The target is a DUF7684 family protein from Brevundimonas, possibly a single domain of it.

Target sequence: MKVSYLHLPAGGEVPAVGPNEPFKAIVVAEQAVDQDWRAAVSRWLVSTGCLYMMAWGVECASWDDSVDWACLHARDFADLADYENLVMTTWHEQEALAEAFWFAGHCAHHPAVALNTTLIVHISSDERREELLRLYDEAQRD

Starting nanobody, numbered sequentially along the chain: QVQLVESGGGLVQAEGSLRLSCLVSGDTSGYRALGWYRQAPGKQREFVARITNNGKITYADSVRGRFTISKDNSKKTLYLQMGSLQPEDTAVYYCRLKFSIAYWGQGTQVTVSS

Modelled complex:
């Protein structure tokens, strides 16, 4: 099980590459963002192999919507029969971040693909790599 | 197998009203939300309204105060009451049922003439 961290300030440059394998993403949103920029990040996640996205924080339901929409765009509209490329999404409101991290490690299973890589996408002004990786690790010990 | 069927669309004069319905069939145990989205020609699909399984309602700013989302659990039907319709509301309206994945209906056309 691998966990990595990406700092992505609101409006920042969307990465060109992602993990080299199918992955889970946890969007930790600490900033409100522009809708078109959110859509660009969502398309990047889907196109680089994200198959399960969990959103927590500011406008987390909008992140869920955005990835669902990017998934439909990427697979031709309305084709839900391709289980290997089905992208699952959840949003986590009224929860502490540790609860969302626990869910990601214990509940976020894909029906067709084993997901052994987790990417924390931190939407924030400040980078907090060590803190978020520590919080993720601590959340798994329950 | 979950299926969603929208109905109630049509042609209406500006300032008019329509009520859209979405019949949800199949096993919906554990759903998280029901919602309405719309897509105008040449534009991206956009959020209109959502009601979560615990009753939280959210509207897009463009429809707040004019549209009302509701559901009838006994009839397994989601509604969108649309009032004060404007030509800019012209779109195909889609119903969405959300678990970890989303199920979509085929849409119903709403056309608002000026």

Everything said here about structure or binding, including which candidate comes out ahead, is the output of a structure prediction model, and none of it has been measured in a lab.

The first candidate makes two changes in CDR3 of the starting design, which is the incumbent: K98G and A102G. It ranks far worse, so the incumbent stays. In the incumbent, the binder's K98 forms salt bridges with the target's D64 and D68, hydrogen-bonds to T89 (its backbone included) and lies against W91. A102 only grazes D68. With both glycines in, the model no longer places the binder confidently, so there are no new contacts to read. A likely reason is that glycine has no side chain to offer the acidic residues, though the pair can't be split.

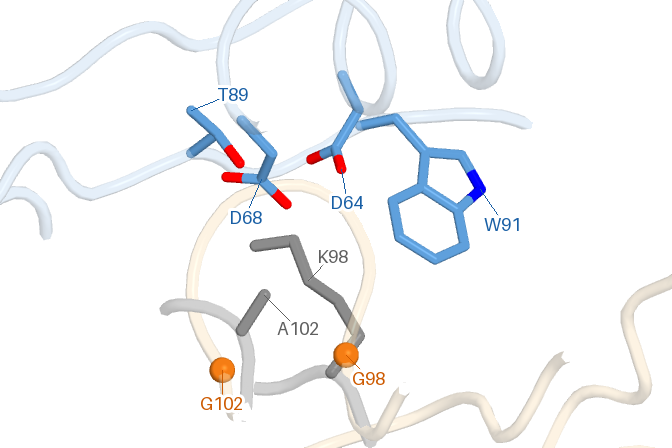
K98G and A102G laid onto the earlier design's pose, with the old side chains in gray, the new ones in orange and target residues D64, D68, T89 and W91 in blue. Throughout, dashed lines are the polar contacts of just the one model drawn; only those that persist from model to model count as bonds in the text.

The next candidate combines R50K in CDR2 with S100R in CDR3. It ranks worse than the incumbent and is dropped. R50 starts out in a salt bridge with the target's D65, while S100 touches M88 and shares a backbone-to-backbone hydrogen bond with T89. The candidate has no reliable predicted pose, so neither replacement can be followed to a partner. Lysine keeps the positive charge at 50, so simple loss of charge doesn't account for the result, and the contacts don't say which change is responsible.

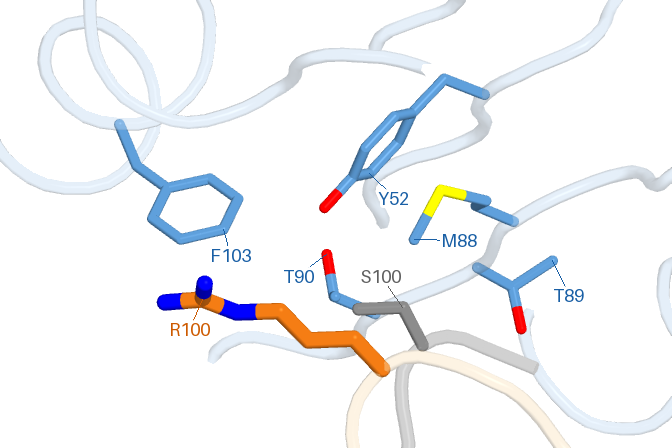
S100R beside target residues Y52, M88, T89, T90 and F103.

Now a single change in CDR3, R96H. It is predicted to weaken binding severely, and the incumbent is kept. R96 forms salt bridges with three acidic residues on one target helix: D64, D65 and D68. Once histidine replaces it, the predicted placement is too uncertain to interpret. Histidine is mostly uncharged near neutral pH, so the probable problem is a weaker answer to a strongly negative patch. As this is the only change, the loss belongs to position 96.

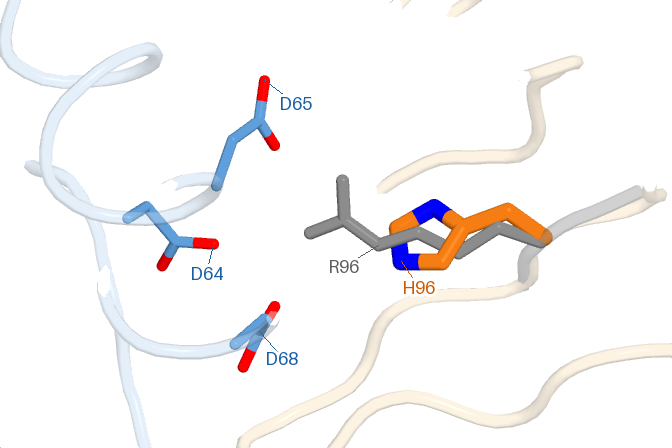
R96H beside target residues D64, D65 and D68.

The candidate after that carries K98R and Y103V, both in CDR3. Predicted binding is far weaker, and the incumbent stands. K98 has the salt bridges to D64 and D68 plus the contacts with T89 and W91 described above; Y103 has only a marginal contact with the target's L80. Again the model gives no trustworthy pose. Arginine is as positively charged as lysine, so if K98R is to blame, charge alone isn't enough at 98, and the side chain's size and shape probably count too. The pairing leaves that open.

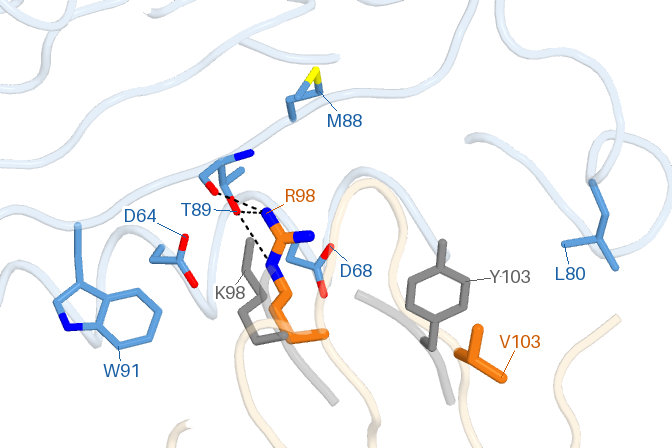
K98R and Y103V beside target residues D64, D68, L80, M88, T89 and W91.

R96N puts asparagine at the position where R96 meets D64, D65 and D68. This candidate ranks far worse, and the incumbent doesn't move. The predicted pose falls apart here as well. Asparagine is polar but neutral, so it can't form a salt bridge with any of the three aspartates. That is the simplest inference, and it agrees with the histidine result at the same position.

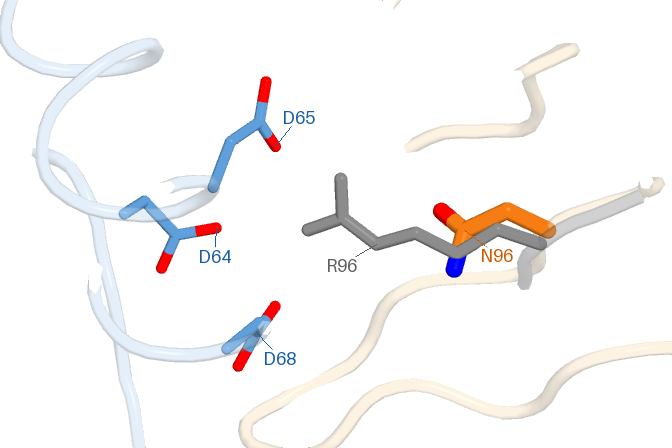
R96N beside target residues D64, D65 and D68.

Next come R32F in CDR1 and S100H in CDR3. The pair is predicted to destabilize the complex badly, and it isn't carried forward. R32 hydrogen-bonds to the backbone of the target's W91, and S100 has its contact with M88 and its backbone pairing with T89. What replaces them is unknown, because the predicted arrangement isn't confident. Phenylalanine's side chain can't form the hydrogen bond that arginine's does, which may contribute, but S100H could be just as much at fault.

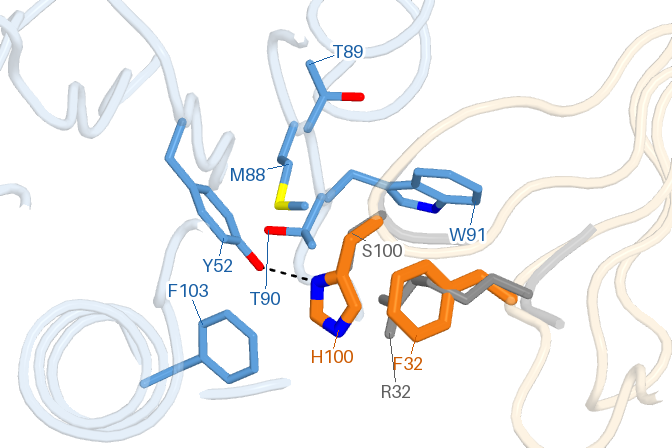
S100H and R32F beside target residues Y52, M88, T89, T90, W91 and F103.

Another two-part candidate has R32K in CDR1 and A102Q in CDR3. It ranks far worse, leaving the incumbent in place. R32 begins with its hydrogen bond to the W91 backbone, and A102 with a faint contact to D68. No dependable pose comes back. Lysine keeps the charge and can still hydrogen-bond, so the size of this drop isn't obvious from R32K. Glutamine is much bulkier than alanine and may crowd the spot near D68, but nothing here isolates that effect.

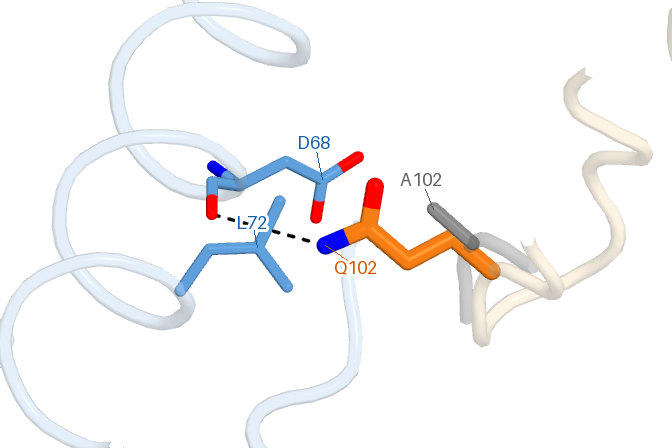
A102Q beside target residues D68 and L72.

With N54Y in CDR2 and F99N in CDR3, predicted binding is essentially unchanged, so the incumbent stays. N54 has no steady partner on the target; Y54 gains a hydrogen bond to E93 and contacts with E93 and Q94. Position 99 has a slight contact with T89 before and after. Elsewhere, the binder's Q44 picks up contact with W69, while K98 loses its salt bridge to D68. Perhaps the new polar contacts and the lost charge pair offset each other, which would fit a tie.

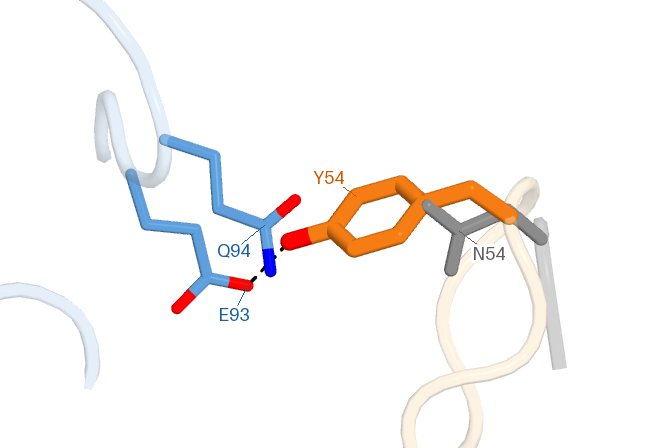
N54Y beside target residues E93 and Q94.

This candidate changes two neighbors in CDR3, S100R and I101F, and it ranks better. It becomes the new incumbent. R100 keeps the old contact with M88 and the backbone pairing with T89, then adds a hydrogen bond to Y52, another to the backbone of C107, and contacts with T90 and F103. F101 touches the same two target residues as I101 did, L86 and M88. The longer, polar arginine probably reaches partners that serine can't, but the two changes arrive together, so neither earns the credit alone.

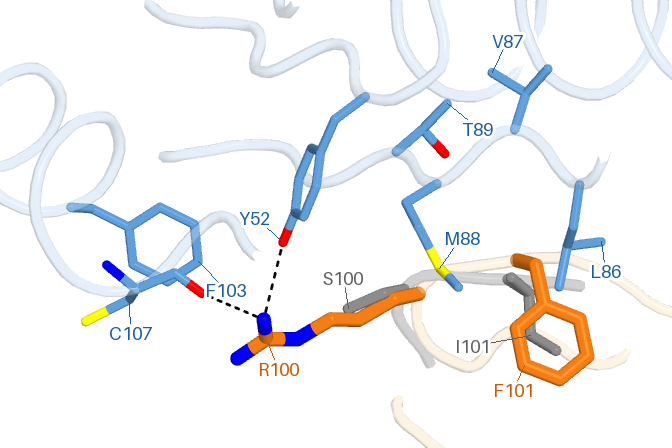
S100R and I101F beside target residues Y52, L86, V87, M88, T89, F103 and C107.

R100T and Y103F are tried on that new incumbent, and the result is a draw: the candidate ranks about the same and isn't adopted. T100 keeps the M88 contact and the backbone pairing with T89 but gives up the hydrogen bonds to Y52 and C107, along with the contacts to T90 and F103. F103 of the binder still touches the target's L80, as Y103 did. So much lost contact with so little effect suggests that R100's extra reach adds less than it appears to, unless Y103F is quietly compensating.

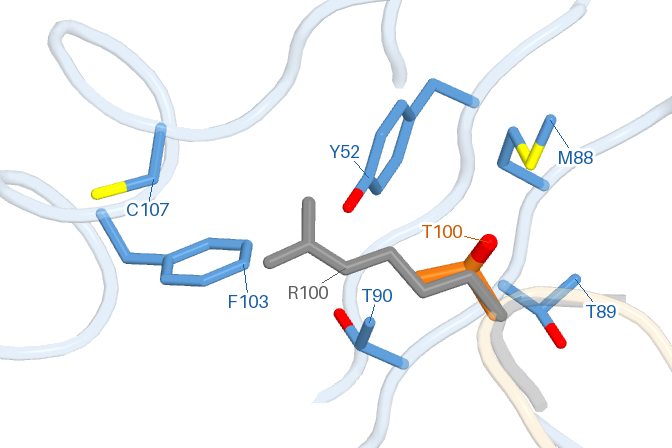
R100T beside target residues Y52, M88, T89, T90, F103 and C107.

Two CDR2 changes follow, T52A and K56S. Together they are predicted to weaken binding, and the incumbent holds. Position 52 has no steady target contact either way. K56 forms a salt bridge with the target's E93, and S56 is left with no steady partner. Serine carries no charge, so the lost pairing with E93 is the likelier cause, although T52A hasn't been tested separately.

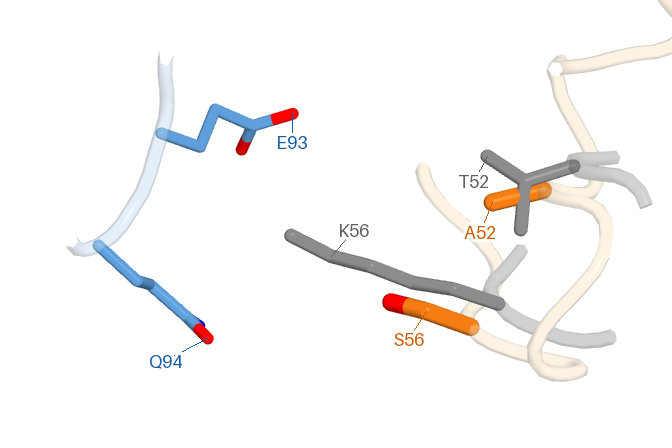
K56S and T52A beside target residues E93 and Q94.

F101L is a lone change in CDR3. It ranks worse, and the incumbent stays. Leucine touches the same target residues as phenylalanine, L86 and M88, and the only listed loss is elsewhere, where R100 drops its contact with T90. The contacts explain little of this. One possibility is that the aromatic ring suits this greasy spot better than leucine's branched chain.

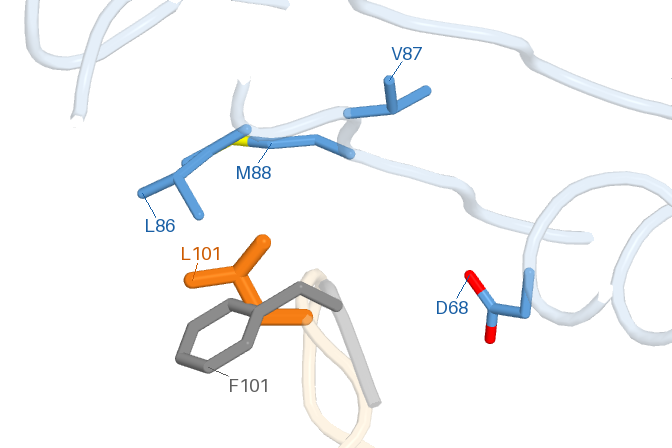
F101L beside target residues D68, L86, V87 and M88.

Y103V, also on its own, is predicted to strengthen binding and becomes the new incumbent. Oddly, it does so while losing something: Y103 rests against the target's L80, and V103 has no steady target contact at all. The contacts don't explain the gain. They do suggest that the tyrosine's touch on L80 isn't worth much.

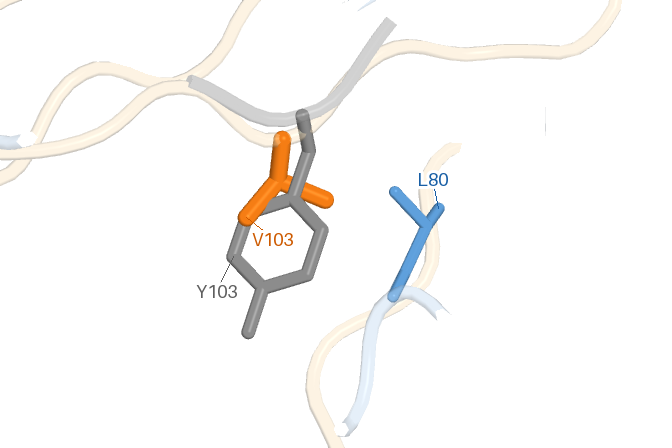
Y103V beside target residue L80.

Back at two familiar CDR3 positions, the next candidate has R96K and F101H. It ranks better and takes over as the incumbent. K96 keeps salt bridges with D65 and D68, gives up the one with D64, and makes closer contact with D68. H101 still touches L86 but no longer M88. Lysine preserves the positive charge that the acidic helix seems to call for, a plausible reason the swap is tolerated. Which change brings the improvement can't be told.

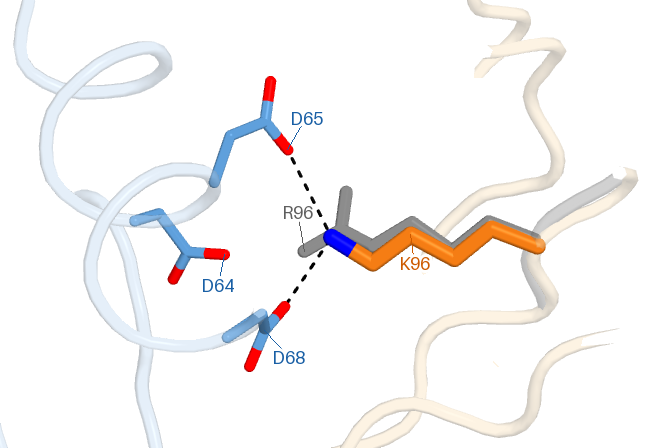
R96K beside target residues D64, D65 and D68.

K98H and A102N complete the set. This candidate ranks far worse, and the incumbent remains. K98 pairs with D64 and D68, hydrogen-bonds to T89 and contacts W91, while A102 sits against D68. After the changes, the pose can't be trusted. Histidine is a weaker source of positive charge than lysine, which probably hurts beside two aspartates, but A102N may share the blame.

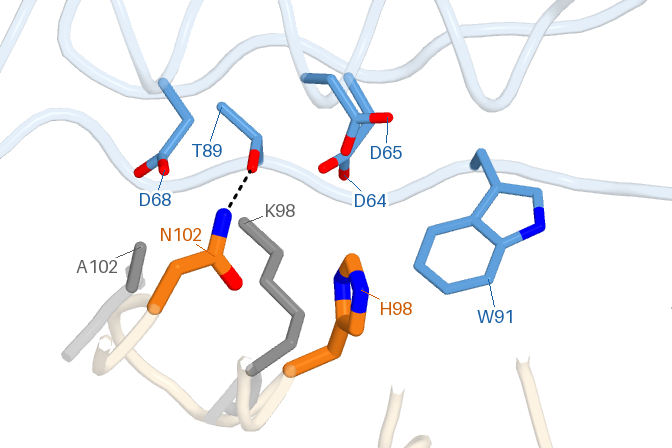
K98H and A102N beside target residues D64, D65, D68, T89 and W91.

The overall best is therefore the candidate with R96K and F101H, which also carries S100R and Y103V. It ranks far better than the starting design, and its predicted interface is confident.

Final sequence: QVQLVESGGGLVQAEGSLRLSCLVSGDTSGYRALGWYRQAPGKQREFVARITNNGKITYADSVRGRFTISKDNSKKTLYLQMGSLQPEDTAVYYCKLKFRHAVWGQGTQVTVSS

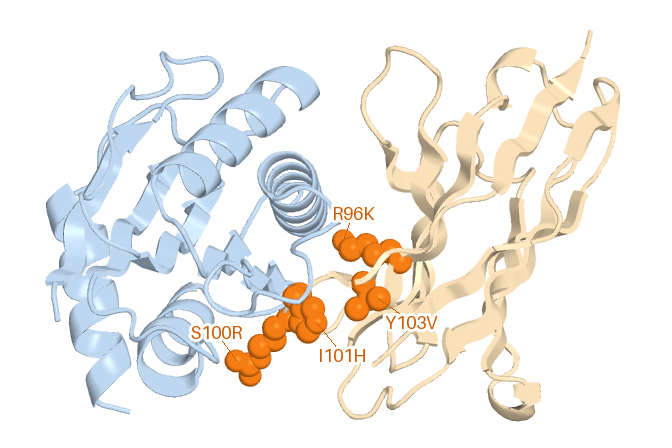
The whole final complex, with the target in pale blue, the binder in pale orange and the side chains that differ from the start as orange spheres.

What does this target want from a binder? Above all, the predictions favor positive charge facing the acidic helix with D64, D65 and D68. Position 96 is the clearest case: arginine and lysine both appear in leading designs, while histidine and asparagine each fail badly alone. Position 98 seems to want lysine specifically, since glycine, arginine and histidine all come with large losses, though always beside a second change. R50 pairs with D65 and is best left alone, on thinner evidence. K56 likewise looks worth keeping opposite E93.

Around L86 and M88, position 101 does better with phenylalanine than with leucine, and histidine is acceptable alongside K96. Position 100 accepts arginine, but threonine ranks about level in a paired test, so its many contacts shouldn't be overvalued. At 103, small valine is favored over tyrosine. Keep 102 as alanine: glycine, glutamine and asparagine all appear only in candidates that rank far worse, never alone. The same caution applies to R32, whose hydrogen bond to W91 is absent from the final design's interface. Framework residues Y37, Q44, R45 and W104 add contacts with D65, D36, W69 and L72, but their worth is untested. Mostly, avoid neutralizing the lysines and arginines that face the aspartates, and don't judge a change by its number of contacts alone.